Side-chain swaps in a minibinder against a DUF2267 protein

The target is a DUF2267 domain-containing protein from an unclassified Brevundimonas. Nothing here is measured: every structure and every effect on binding is a computed prediction.

Target sequence: MSETQLPIAGLIKIACIRSGLDADTVTRILTFALGLVDRHAAPEAARRLYDAVPGSEALARSPAAGPQKSGGGLFSGIMRGAAGLSGPAISEAMGAADALKKDGVDRDTLSRTLKATRRAVEFKTGHDFVGDALKTIPGVGKLMGAD

Starting design: SRKPTKEELYYIIAYWIDKLDAVDDLEKRGRAAGADTPGFMREIEAMRRPIEAKLRELARMLDAA

Predicted starting complex, target first:
Amino acid sequence: MSETQLPIAGLIKIACIRSGLDADTVTRILTFALGLVDRHAAPEAARRLYDAVPGSEALARSPAAGPQKSGGGLFSGIMRGAAGLSGPAISEAMGAADALKKDGVDRDTLSRTLKATRRAVEFKTGHDFVGDALKTIPGVGKLMGAD
Amino acid sequence: SRKPTKEELYYIIAYWIDKLDAVDDLEKRGRAAGADTPGFMREIEAMRRPIEAKLRELARMLDAA
Repeated sequence: MSETQLPIAGLIKIACIRSGLDADTVTRILTFALGLVDRHAAPEAARRLYDAVPGSEALARSPAAGPQKSGGGLFSGIMRGAAGLSGPAISEAMGAADALKKDGVDRDTLSRTLKATRRAVEFKTGHDFVGDALKTIPGVGKLMGAD
Repeated sequence: SRKPTKEELYYIIAYWIDKLDAVDDLEKRGRAAGADTPGFMREIEAMRRPIEAKLRELARMLDAA
């Protein structure tokens, strides 16, 4: 039992206010991120996140959370691997970012929205559950490490 | 005065998150310019601490709303 929780609806609301994006777009961003966590994060880190954010597990396991293919193919995977950014989780993260860019969500807006999400969860629940889960995903933790 | 609703608290929390982002941006600019002296960093933390304290208070208020 968590001392405090942040329901997914509250998280979506805060992210909408901070990003200026509509609820459908924010939900899509969070759904992609949660799907990545569900498939690739350490199970205990994912469980702690789901317990802290009621409703997040349902989004994470919804059909909309499914992996998105990177547009770069094998060559892009080789280039990312040479830079230390390879593996199925990295490919899915890049595919999600590409899909969102096609919907008009640029990289800066995506980054700010996810940062707002992490801050909201941390200050409401007392711990950065989103960041902790992401740090357990091979390669993705390196992508999230510096900003 | 009446207690704020959960919806009102979400708007207030978002406002204070924006203030925290502004401090982070100032810190980033200072580091990029090589101006991140111990004095500068003390000023950054002096701005950050009350914002973080306010956000924790708002989180507790959400539990009571």

The 65-residue binder lays two helices against a helical face of the target. From the first, Y10, Y11 and A14 cover the target's G10, K13, I14, I17 and R18, while I17 and L20 reach toward its R119, A120 and F123. The binder's E7, D18, D21 and D24 form salt bridges with the target's K13, R18, K115 and R119. From the second helix, E52, L55 and R56 gather around target F123, and A59, L62 and D63 meet target K124. This design is the first incumbent, the best so far, on which each variant is built.

In this binder, A14W with A59E is predicted to reduce binding sharply. The alanines lay against target I17 and R18 and target K124, respectively, and the variant finds no reliable pose. Tryptophan may be too bulky, or glutamate poorly accommodated, but the two swaps cannot be separated.

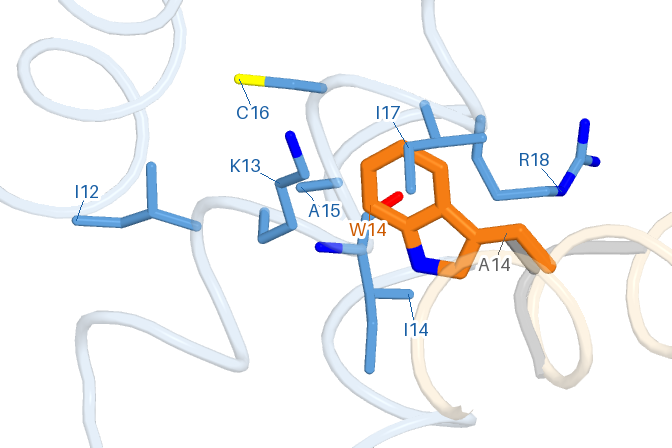
A14W overlaid on the earlier pose near target K13, I14, I17 and R18, with the old side chain gray, the new one orange and target residues blue. The close-ups each come from a single predicted structure, whose polar contacts are dashed; the description keeps to bonds found in a majority of the models.

I17D with L62Y seems to diminish predicted affinity greatly. Binder I17 sat against target R18, R119 and A120, and L62 against target K124; now the model cannot place the binder with confidence. Despite the nearby arginines, aspartate may be a poor substitute for a sheltered hydrocarbon, though the tyrosine could also be responsible.

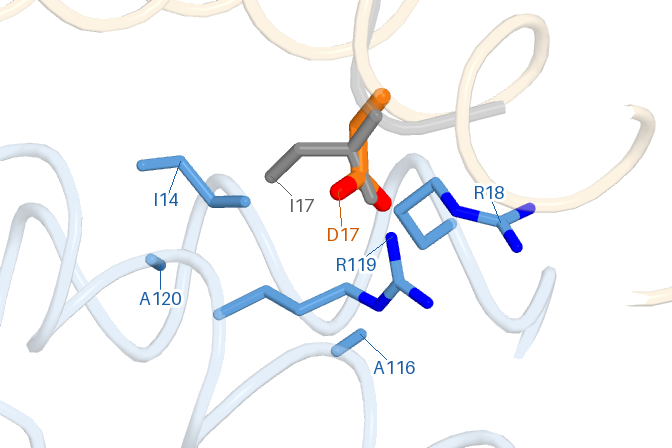
I17D overlaid on the earlier pose, with target R18, A116, R119 and A120.

The binder bearing A14S is expected to engage the target about as tightly as the incumbent does. Serine keeps alanine's contact with target I17 and loses the one with R18. A small polar group appears tolerable here, but offers no reason to keep the swap.

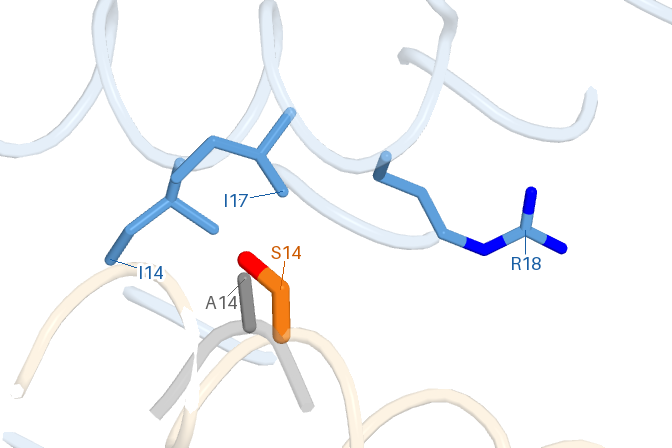
A14S beside target I14, I17 and R18.

Pairing I17E with L62Y reduces modelled binding severely. Again no dependable pose emerges to replace the contacts with target R18, R119, A120 and K124. The longer acid does not rescue the design, but since both variants at position 17 include L62Y, the cause remains open.

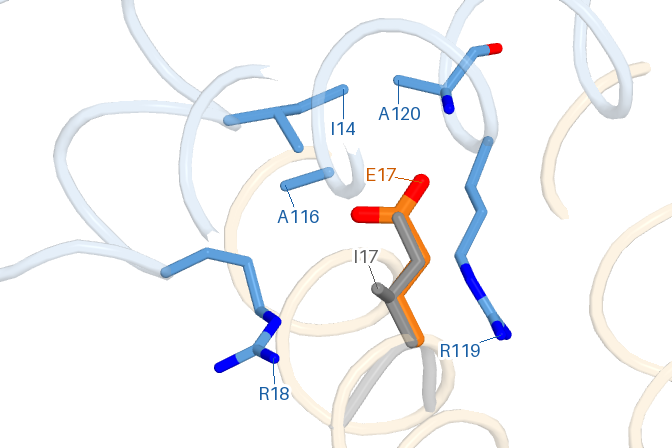
I17E overlaid on the earlier pose, with target R18, A116, R119 and A120.

L62D alone seems to cut predicted affinity drastically. Leucine rested on target K124, and aspartate, though opposite in charge to that lysine, leaves the binder's placement uncertain. Its poor helix-forming tendency and its proximity to the binder's D63 might matter, but no contacts are available to show why.

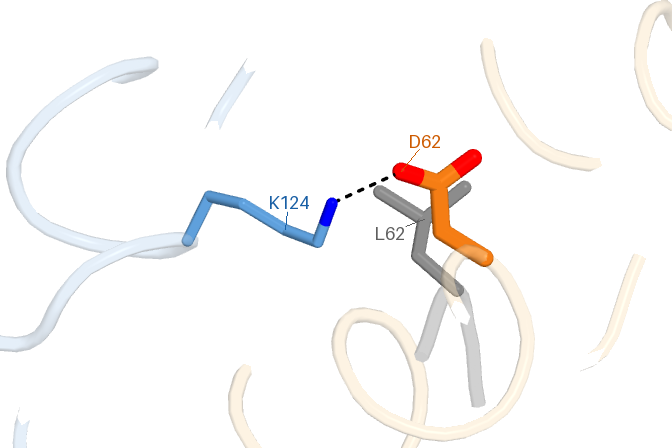
L62D and target K124.

The binder bearing A59F is predicted to engage the target more tightly than the incumbent does. Alanine reached only target K124, whereas the ring touches I14, A120, F123 and K124, probably filling a largely nonpolar hollow between two target helices. Binder A14 and I17 lose contact with target R18, and L62 with target K124, apparently at an acceptable cost. This variant becomes the incumbent.

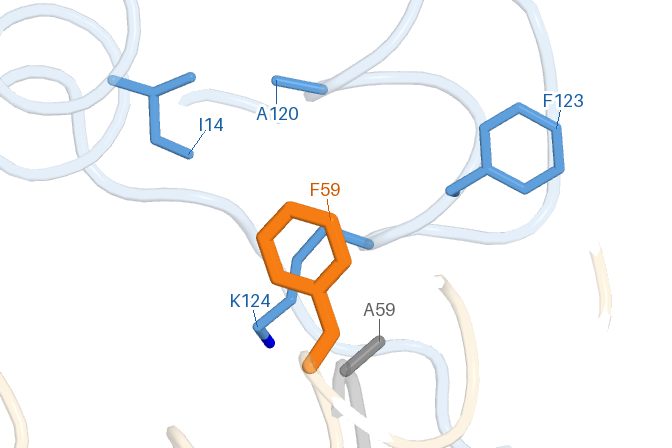
A59F among target I14, A120, F123 and K124.

In this binder, E52R with R56M lowers computed binding. Both original side chains lay against target F123. The new arginine still does, but methionine only grazes it. Thinner coverage of the ring may explain the decline, as may the altered charges along the binder's helix.

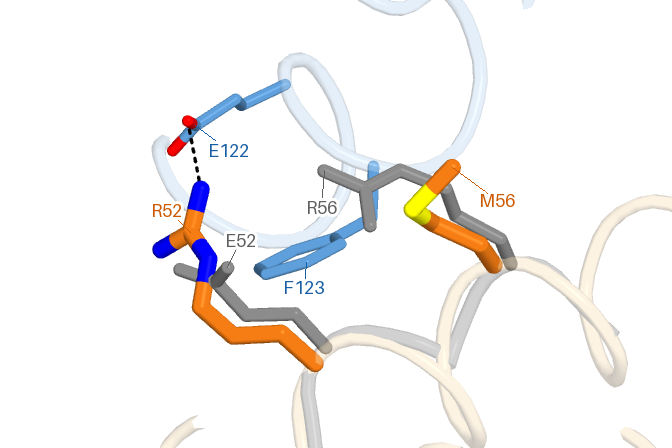
E52R and R56M near target E122 and F123.

D18Y with D63Y seems to weaken affinity in the model. The tyrosines remain against target R18 and K124, respectively, and Y63 also reaches target L6, but both salt bridges disappear. The added aromatic surface probably does not repay removing two acids from a positively charged face.

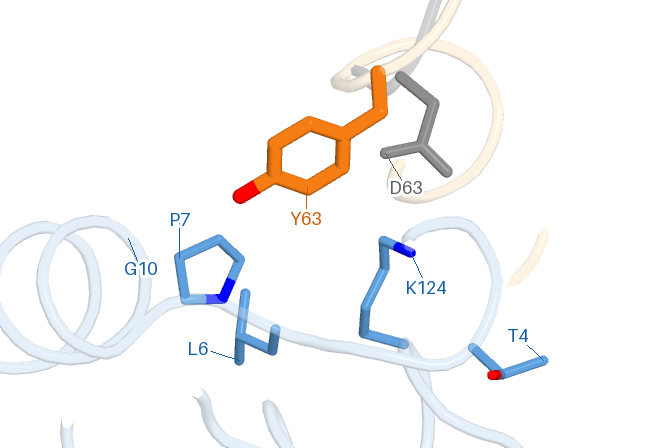
D63Y with target T4, L6, P7, G10 and K124.

The binder bearing D24F and D63E is expected to hold the target less tightly than the incumbent does. E63 preserves the salt bridge to target K124, while F24 trades one with target R119 for simple packing. Binder I17 also loses target A116, D21 its bridge to target R18, and F59 its contact with target I14, suggesting that the interface shifts unfavorably.

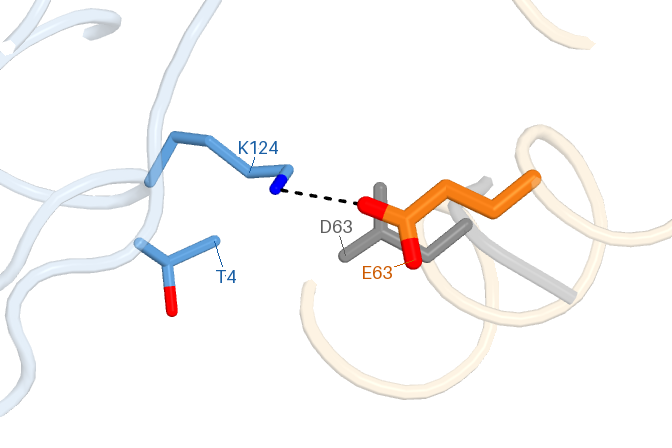
D63E with target T4 and K124.

Combining D18E with F59A leaves predicted binding essentially unaltered. E18 touches target R18 without aspartate's salt bridge, and A59 again reaches only target K124. The contacts displaced by A59F return, while binder I13 loses target I14. Since phenylalanine helped on its own, glutamate may be offsetting its removal. The incumbent stays, retaining F59.

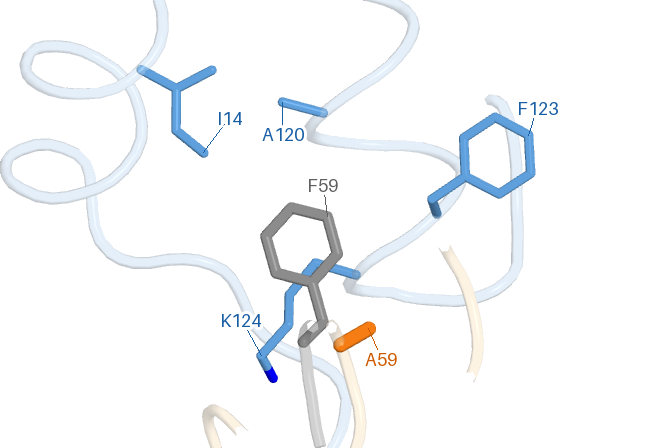
F59A with target I14, A120, F123 and K124.

D24S with L55F seems to diminish computed affinity greatly. Serine gives up the bridge to target R119 and makes no lasting contact. F55 still meets target F123, as leucine did, but binder R56 loses that ring and F59 loses target A120. The extra bulk may be crowding its neighbors out of place, although neither swap is tested alone.

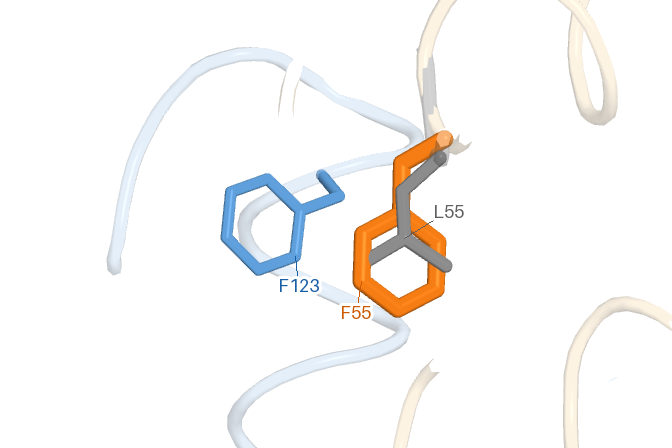
L55F beside target F123.

The binder bearing I17V and L55V is predicted to engage the target far less tightly than the incumbent does. Of the target's A116, R119 and A120, which isoleucine covered, V17 retains only R119. V55 still touches target F123. Binder L20 loses target R119, F59 loses target A120, and D21 no longer bridges to target R18. Shortening both side chains plausibly leaves the center underpacked.

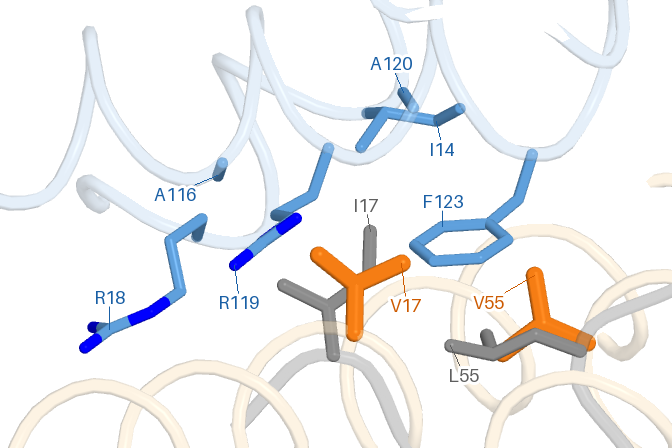
I17V and L55V with target R18, A116, R119, A120 and F123.

In this binder, Y11F with F59I sharply reduces expected binding. Y11 lay on target I17 and F59 spanned target I14, A120, F123 and K124, but the variant has no trustworthy pose. Because alanine is workable at 59, losing the ring seems an insufficient explanation. Isoleucine's branched shape may fit badly, or the tyrosine hydroxyl may matter.

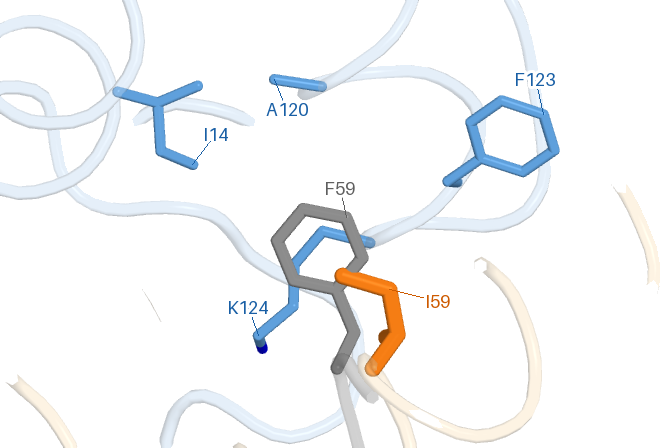
F59I with target I14, A120, F123 and K124.

L20Y with R48K seems to enhance predicted affinity. Tyrosine keeps leucine's partners, target R119 and F123, and its flat ring could suit both an arginine and another aromatic. Position 48 makes no persistent target contact before or after, so tyrosine is the likelier contributor, though this is not isolated. The gain comes despite binder D24 losing its bridge to target R119. Both swaps join the incumbent.

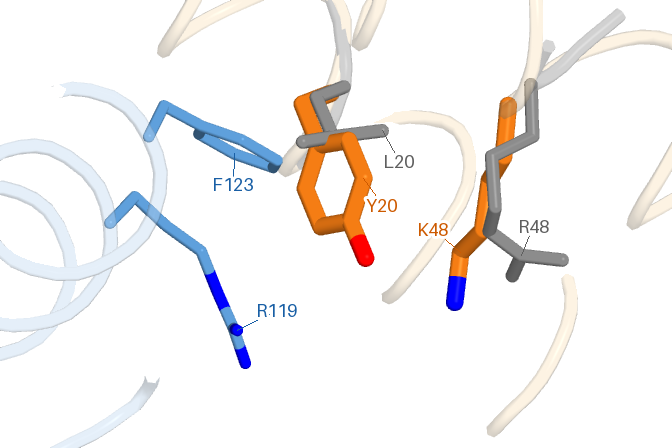
L20Y and R48K, with target R119 and F123.

The binder bearing D18E and E43R is expected to engage the target more tightly than the incumbent does. E18 again rests on target R18 without the salt bridge, position 43 stays off the interface, and binder K28 moves near the like-charged target K115. These contacts do not explain the gain. Glutamate's greater preference for helices might contribute, as might the surface change at 43. Both swaps are carried forward.

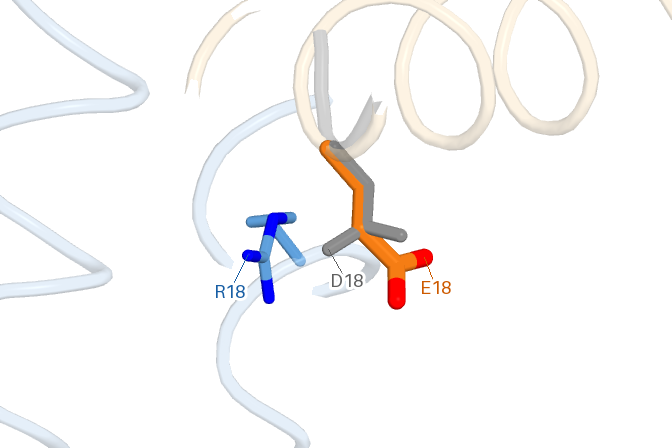
D18E beside target R18.

Together, A14S and I17L reduce modelled binding. S14 adds target R18 to its contact with target I17, but L17 loses target A116 while keeping R119 and A120, and binder I13 loses target I14. As A14S was neutral in the starting design, leucine's different branching is the more likely cause. The incumbent stands.

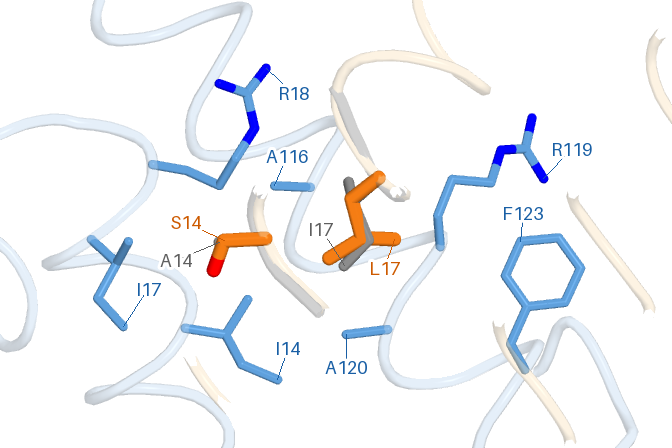
A14S and I17L with target I14, I17, R18, A116, R119 and A120.

The best design overall carries D18E, L20Y, E43R, R48K and A59F. It has a confidently modelled interface and is predicted to bind far better than the start.

Final design: SRKPTKEELYYIIAYWIEKYDAVDDLEKRGRAAGADTPGFMRRIEAMKRPIEAKLRELFRMLDAA

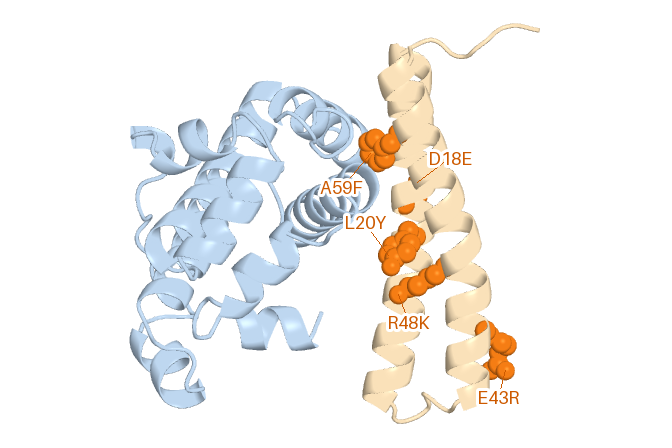
The final complex, with the target pale blue, the binder pale orange and side chains that differ from the start as orange spheres.

The predictions favor close packing at the center of this site. That means phenylalanine at binder position 59, among target I14, A120, F123 and K124, and isoleucine at 17, against target A116, R119 and A120. The best design covers target F123 further with Y20, E52, L55 and R56. Its Y10, Y11, I13 and a small residue at 14 cover the patch around target I14 and I17. Acids meet the basic rim, with binder E7, D25 and D63 bridging to target K13, K115 and K124 and E18 resting on target R18, though some salt bridges prove dispensable.

The predictions disfavor aspartate at binder position 62. With less certainty, since the swaps came in pairs, they also argue against replacing I17, resizing L55, placing bulk at 14, putting glutamate or isoleucine at 59, and exchanging the rim's acids for aromatics.